# Substitutions in a minibinder against a Lachnospiraceae phage portal protein

The surface covered by the binder was mostly helical, with a short loop at one side, and it mixed aromatic and aliphatic side chains with charged ones. It belongs to a phage portal protein from Lachnospiraceae, and the sequence used may be just one domain of that protein.

Target sequence: MGDLKYFLMDNALKNKGEYVFVSDRFKDEKGNVQKWYIAPVTERENEDIKRSVGFFDGVVKDNVEKYICKLCVRCVKNPDLNSVQLQESYGVFGGEALLKTMLYAGEYSNLVKAVREINGFDKKFEDIKEEAKN

The binder was a 69-residue design of two helices joined by a loop.

Starting binder: MSIEELEELEKKLEKILEQLIDLVEDIEEAAAKGIPSDVGLDVDHIKFIIQLIKWMIEEIRKARRRLAQ

Predicted starting complex, target first:
Amino acid sequence: MGDLKYFLMDNALKNKGEYVFVSDRFKDEKGNVQKWYIAPVTERENEDIKRSVGFFDGVVKDNVEKYICKLCVRCVKNPDLNSVQLQESYGVFGGEALLKTMLYAGEYSNLVKAVREINGFDKKFEDIKEEAKN
Amino acid sequence: MSIEELEELEKKLEKILEQLIDLVEDIEEAAAKGIPSDVGLDVDHIKFIIQLIKWMIEEIRKARRRLAQ
């Protein structure tokens, strides 16, 4: 069947994440723009996010935007959106509220695009498109 | 929800899925041709909607199979 050893966790190349440009409003003391560090989610994590929004719970509170925001919060590793200090500086509670408060609309859209790319969802969209033709 | 209701919902979602895929293709084709658009459509959000609808369709199919047993 092929060699199992090439598929063991220790041999798997890990996606270490990427530094991405989200906004130029966060600078260090020298004026250098701080990039955001994002990493992809596993399929288990993605399923957990989908379940947490409750698409089929019978109450229509969940939506696509709730899923997208939760996914972004899970993918962002720096800045730490779960930091109480950071959330308090924006007067909010929770990483989702923080993300939507601290970023302008265009900046949030830039983050969403980067999160989509790092998770390989463009390939998934192409697969769905091909299945729909059949 | 009954089997019949699940089947009808599945069909509606499949139609919406096809229409959204067509919409994305039209938007991307226009952008590739350099045709200006006054509508700032967020294609990435639409692609997320498509993926989630596909997931919903798959969950409905699982539910229908369980009810048919």
């Amino acid at each position: 069947m092929g060699d199992l050893k090439y598929f063991l966790m220790d041999n798997a190349l890990k996606n270490k994440g990427e530094y991405v440009f989200v906004s130029d409003r966060f600078k260090d003391e020298k004026g250098n723009v701080q990039k955001w560090y994002i990493a992809p989610v596993t399929e288990r994590e993605n399923e957990d996010i989908k379940r947490s929004v409750g698409f089929f719970d019978g109450v229509v509170k969940d939506n696509v935007e709730k899923y997208i925001c939760k996914l972004c919060v899970r993918c962002v590793k720096n800045p730490d959106l779960n930091s109480v200090q950071l959330q308090e500086s924006y007067g909010v509670f929770g990483g989702e509220a923080l993300l939507k408060t601290m970023l302008y609309a265009g900046e949030y859209s830039n983050l969403v695009k980067a999160v989509r790319e790092i998770n390989g969802f463009d390939k998934k969209f192409e697969d769905i498109k091909e299945e729909a033709k059949n | 929800m009954s089997i019949e209701e699940l089947e009808e919902l599945e069909k509606k979602l499949e139609k919406i899925l096809e229409q959204l895929i067509d919409l994305v293709e039209d938007i991307e084709e226009a952008a590739a041709k350099g045709i200006p658009s006054d509508v700032g459509l967020d294609v990435d959000h639409i692609k997320f909607i498509i993926q989630l609808i596909k997931w919903m369709i798959e969950e409905i199919r699982k539910a229908r199979r369980r009810l048919a047993q």

All structures and outcomes here are model predictions, and none has been checked by experiment. Each variant was built on the best design so far, called the reference, and compared with it. The first reference was the starting binder, which could not be placed on the target with confidence.

## L52V

Shortening L52 in the binder's second helix to valine left predicted affinity about the same. V52 was modelled against target V64, a reasonable hydrophobic pairing, but the start offered no reliable contacts for comparison. The substitution was not kept.

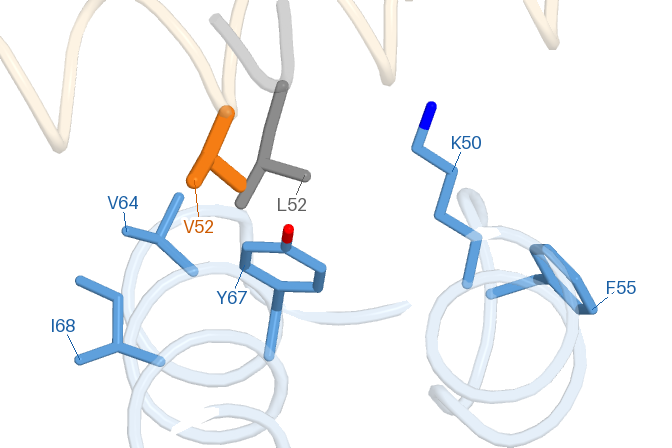
L52V near target K50, F55, V64, Y67 and I68, with the old side chain gray, the new one orange and target residues blue. The close-ups each come from a single predicted structure, whose polar contacts are dashed; the discussion ignores those that don't recur across predictions.

## I50Q

The I50Q variant, also in the second helix, scored below the reference and was dropped. Neither design had a dependable pose, so contacts could not explain the difference. A polar amide may simply have been a poor replacement for a hydrophobic side chain here.

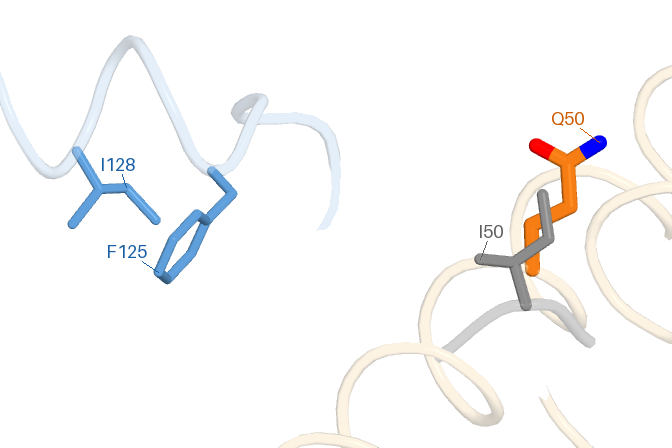
I50Q with target F125 and I128.

## I60V

Trimming a methyl group with I60V made no real difference to predicted affinity. The valine, late in the second helix, rested on F56 in the target loop. Although it suited that aromatic neighbor, it offered no advantage, and isoleucine stayed.

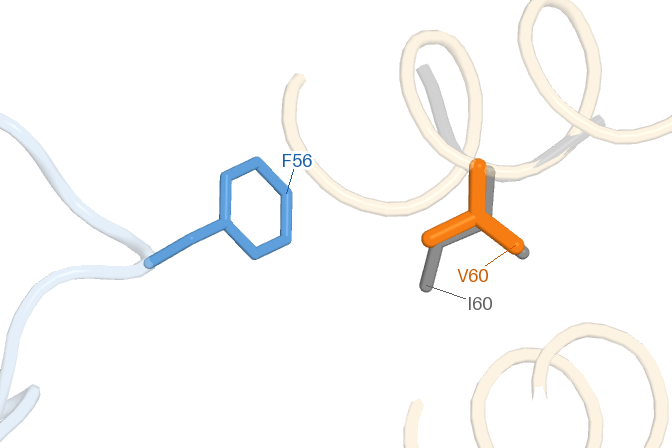
I60V beside target F56.

## I49V

I49V, the same trim earlier in that helix, scored level with the reference. V49 lay against target V64, so a smaller branched side chain appeared acceptable there. The starting binder remained the reference.

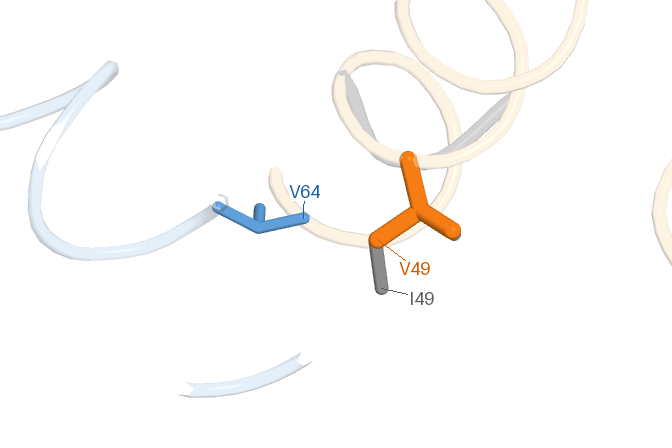
I49V beside target V64.

## K12E/K62E

With K12E in the first helix and K62E in the second, predicted affinity was higher. The binder now had a credible pose, yet neither glutamate made a persistent contact with the target. The added negative charge may have altered long-range electrostatics or the binder's own stability, but the contacts did not say, and neither substitution was tried alone. Both were carried forward as the new reference.

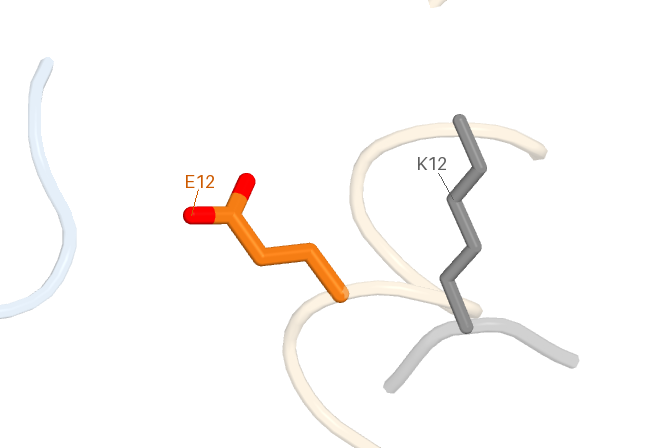
K12E, with no target residue near enough to be drawn.

## E28D/F48Y

Combining E28D in the first helix with F48Y in the second lowered predicted affinity. In the reference, binder E28 only grazed target F125, whereas binder F48 nestled among target Y67, I68, R116 and F121. The variant could no longer be placed reliably. A hydroxyl pushed into that largely nonpolar site is a plausible cause, though E28D could have contributed. Neither was retained.

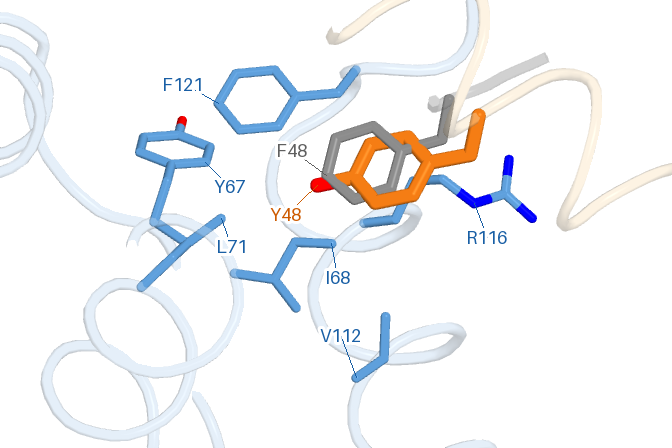
F48Y among target Y67, I68, L71, V112, R116 and F121.

## D44Q

D44Q, near the start of the second helix, scored about the same as the reference. The aspartate had brushed target R116 and K123, and the glutamine brushed R116 and D122. With such light contact, the negative charge seemed dispensable. The reference was unchanged.

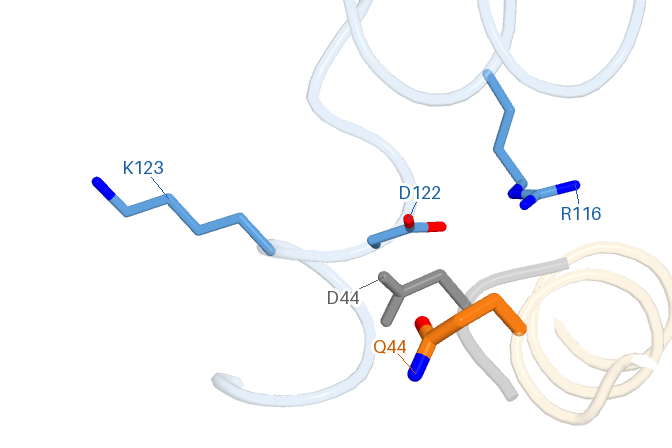
D44Q near target R116, D122 and K123.

## F48K

Predicted affinity fell sharply with F48K. The ring's contacts with target Y67, I68, R116 and F121 gave way to an uncertain pose. Lysine lacks a flat hydrophobic face and would bring a positive charge close to R116, both likely penalties. This single substitution showed that position 48 mattered by itself, and phenylalanine stayed.

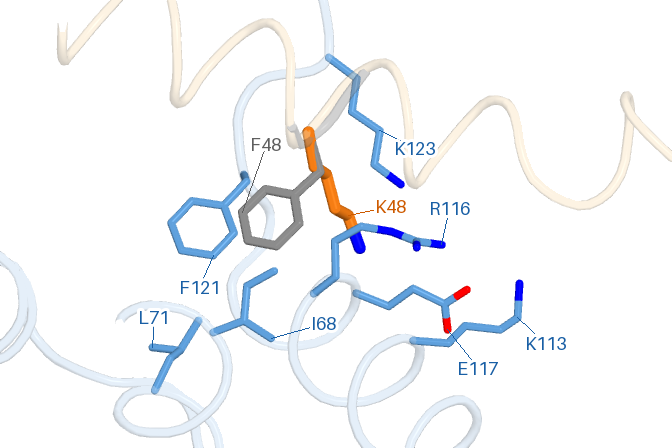
F48K laid onto the earlier design's pose, with target I68, L71, K113, R116, E117, F121 and K123.

## D44N

Replacing D44 with asparagine had no clear effect on predicted affinity. The pose nevertheless shifted, and N44 settled against target K113 and R116. Binder K47 came to rest on R116, Q51 hydrogen-bonded to it, and F48 reached target L71. Meanwhile, binder L13 left target V60, and I21 and E25 left target F125. Gains on the second helix apparently balanced losses on the first, and the variant was set aside.

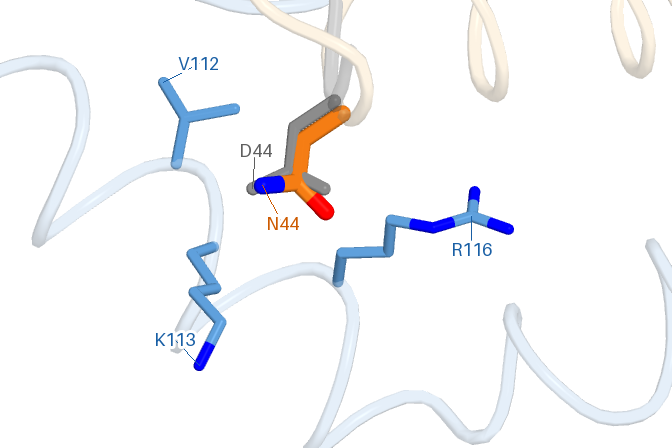
D44N with the old binder laid onto the new pose, near target V112, K113 and R116.

## K54A

K54A, in the second helix, scored on a par with the reference. The lysine had lain against target I128 and E131 and formed a salt bridge with the latter; alanine kept only the I128 contact. The pose moved again, with the same first-helix losses as in D44N. Binder L17 gained target I128, D44 gained K113, and K47 approached the like-charged R116. The salt bridge therefore looked nonessential, though the rearrangement may have masked its value. Lysine was retained.

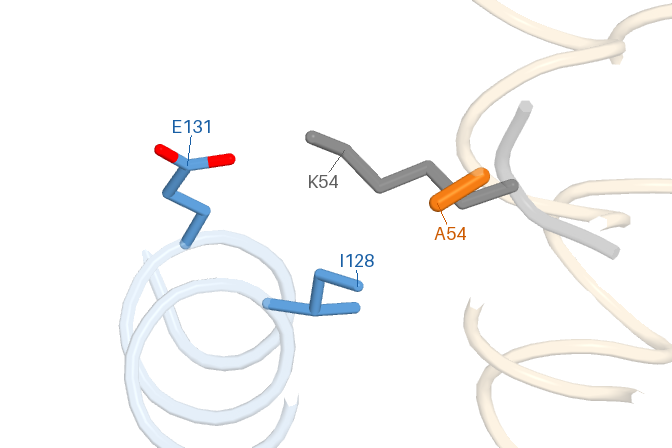
K54A with target I128 and E131.

## E18K

Reversing a first-helix charge with E18K raised predicted affinity. The glutamate had made no lasting target contact, and the lysine only skimmed target A132. Elsewhere, binder L6 gained target F56, while E25 lost its packing on F125 and K54 its packing on E131. Binder E28 and D44 also moved near the like-charged target E126 and D122, respectively.

This mixed exchange did not explain the gain, although a lysine might suit the acidic residues along that target helix at longer range. The variant became the reference.

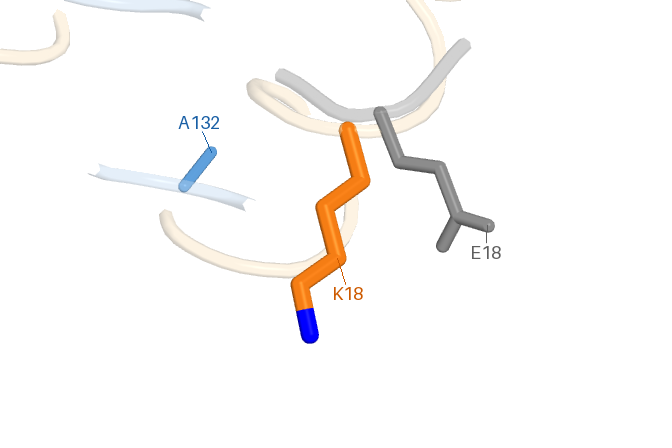
E18K near target A132.

## D44R

The D44R variant scored neither above nor below the new reference by any clear margin. Aspartate had sat against target D122, acid beside acid. Arginine kept that contact and formed a salt bridge with target E117, but also came close to R116. Among neighbors of both signs, it probably traded one repulsion for another. It was not adopted.

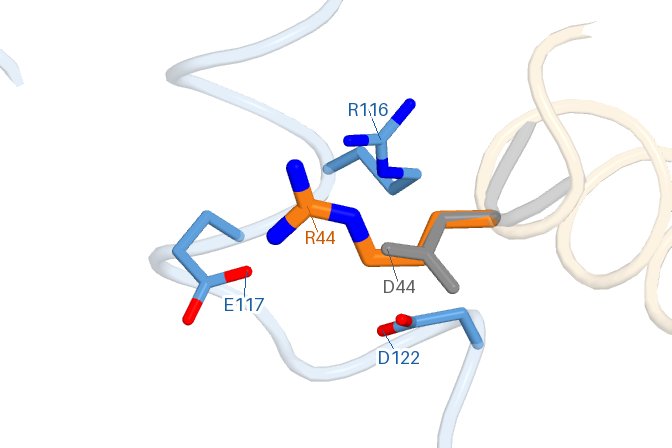
D44R among target R116, E117 and D122.

## I21F/E28D

Predicted affinity was lower for I21F/E28D, both in the first helix. Binder I21 had packed against target F125 and K129, and phenylalanine extended this to I128 and A132. D28 withdrew from the like-charged target E126, and binder K54 regained E131. However, binder K47 lost target D122, F48 lost Y67 and W55 lost F121.

The larger ring may have eased the second helix away from its partners. Yet E28D appeared in both unsuccessful pairs and never alone, so the cause remained open. Both substitutions were discarded.

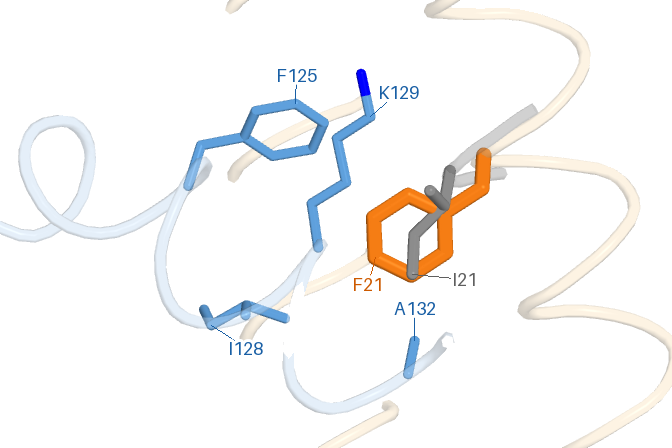
I21F against target F125, I128, K129 and A132.

## I49M

I49M scored far below the reference. Isoleucine had only lightly touched target V64 and I68, whereas methionine packed against V64. Binder E59 gained a salt bridge to target K50, and E28 moved away from E126, but D42 lost its salt bridge to target R116 and L6 lost F56. Since valine had been tolerated in the starting binder, the position may need a compact side chain, with methionine's reach disturbing the fit. I49 stayed.

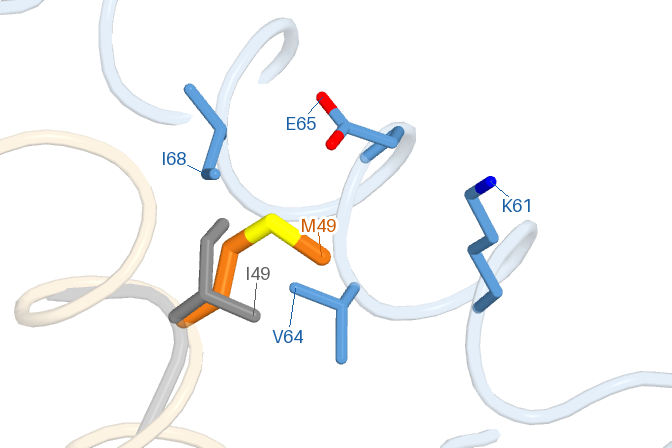
I49M near target K61, V64, E65 and I68.

## K47E

The second-helix charge reversal K47E brought a large drop in predicted affinity. Lysine had lain against target D122 and F125, while the glutamate variant had no trustworthy pose. Lysine can plausibly offer its methylenes to the ring and its positive charge to the acid; glutamate is shorter and would repel D122. The reference stood.

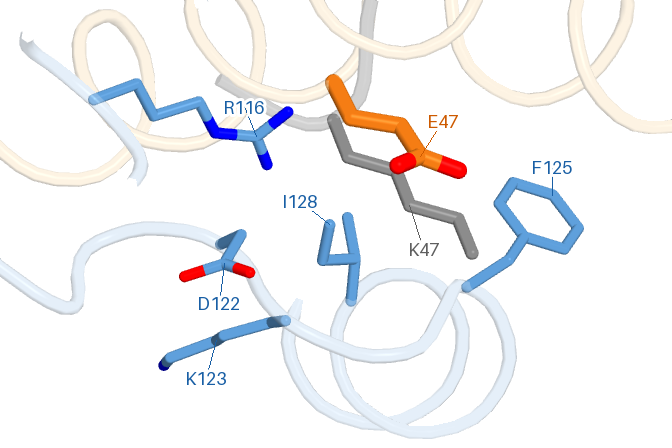
K47E with target R116, D122, K123, F125 and I128.

## D44Y

With D44Y, predicted affinity was much lower. Tyrosine left the aspartate's place beside target D122 and packed on K113 and R116. Nearby, binder H45 gained target I68 and V112, and K47 gained R116. Farther off, binder M1 and L6 lost target F56, and L13 lost V60.

Asparagine had also reached K113 and R116 without penalty, and arginine had been accepted, so neither those contacts nor length alone explained the drop. The rigid ring may have tilted the binder away from the target loop. The variant was dropped.

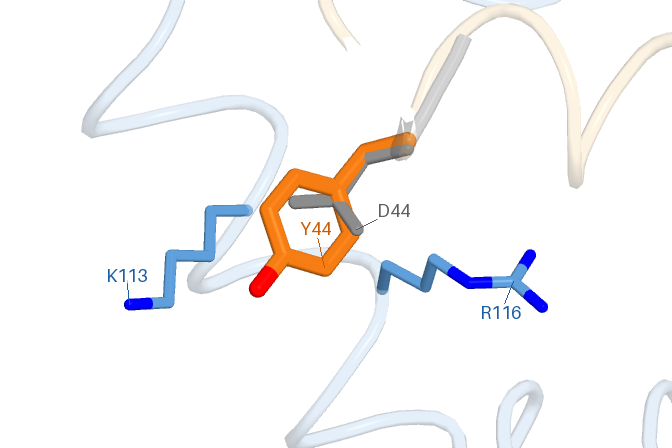
D44Y with the old binder laid onto the new pose, beside target K113 and R116.

## L9R

L9R, early in the first helix, scored far above the reference. Leucine had simply packed on target F56. Arginine kept that contact, added D57, and hydrogen-bonded to the backbone of target F55, F56, D57 and G58. Binder I16 gained target V60, while M56 lost it and L6 lost F56.

Loops often leave backbone carbonyls free, and a guanidinium group can donate hydrogen bonds to several at once. This probably anchored the helix to the loop while the arginine's aliphatic stem stood in for leucine. The substitution was kept.

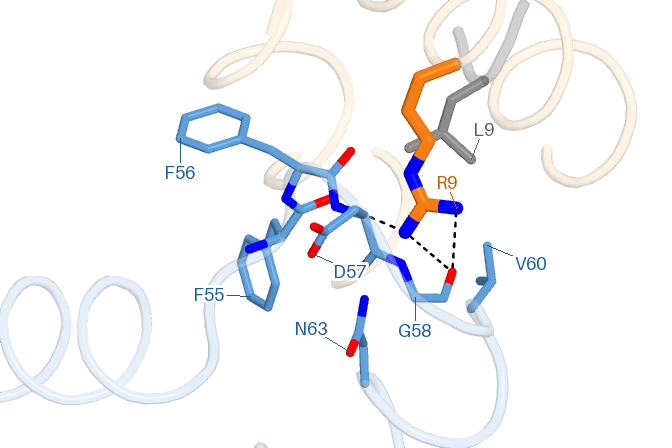
L9R with target F55, F56, D57, G58, V60 and N63.

## The final design

The best design overall carried L9R/K12E/E18K/K62E. Its predicted affinity was far higher than that of the start, and its interface was modelled with confidence.

Final binder: MSIEELEEREKELEKILKQLIDLVEDIEEAAAKGIPSDVGLDVDHIKFIIQLIKWMIEEIREARRRLAQ

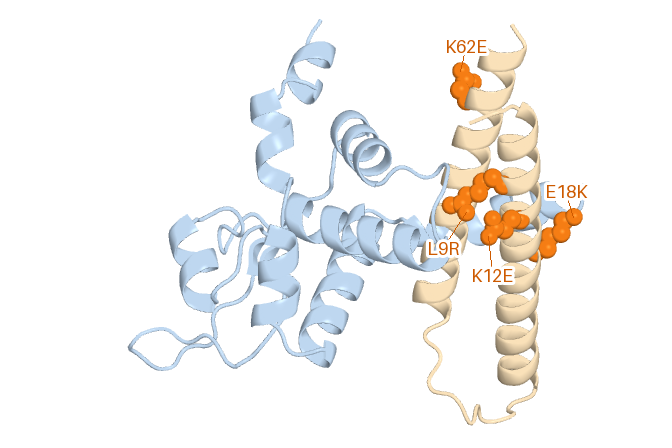
The whole final complex, with the target pale blue, the binder pale orange and side chains that differ from the start as orange spheres.

## What this target wants from a binder

At the target's F55–G58 loop, the predictions favored arginine at binder position 9, combining backbone hydrogen bonds with packing. Binder M1, I60 and A63 also covered target F56, and L13 and I16 covered V60.

Around target Y67, I68, R116 and F121, they favored phenylalanine at binder position 48, supported in the model by L52, W55 and a salt bridge from D42 to R116. Along the target's last helix, they favored lysine at 47 against D122 and F125, with binder I21, V24 and I50 giving F125 hydrophobic cover. Position 49 did best with a compact branched residue. Glutamates at 12 and 62, as a pair, and lysine at 18 helped despite little or no direct contact.

Position 44 accepted acidic, amide and basic side chains, and the K54 salt bridge appeared optional. The predictions argued most strongly against lysine at 48, glutamate at 47, methionine at 49 and tyrosine at 44. They also disfavored glutamine at 50 and the pairs E28D/F48Y and I21F/E28D.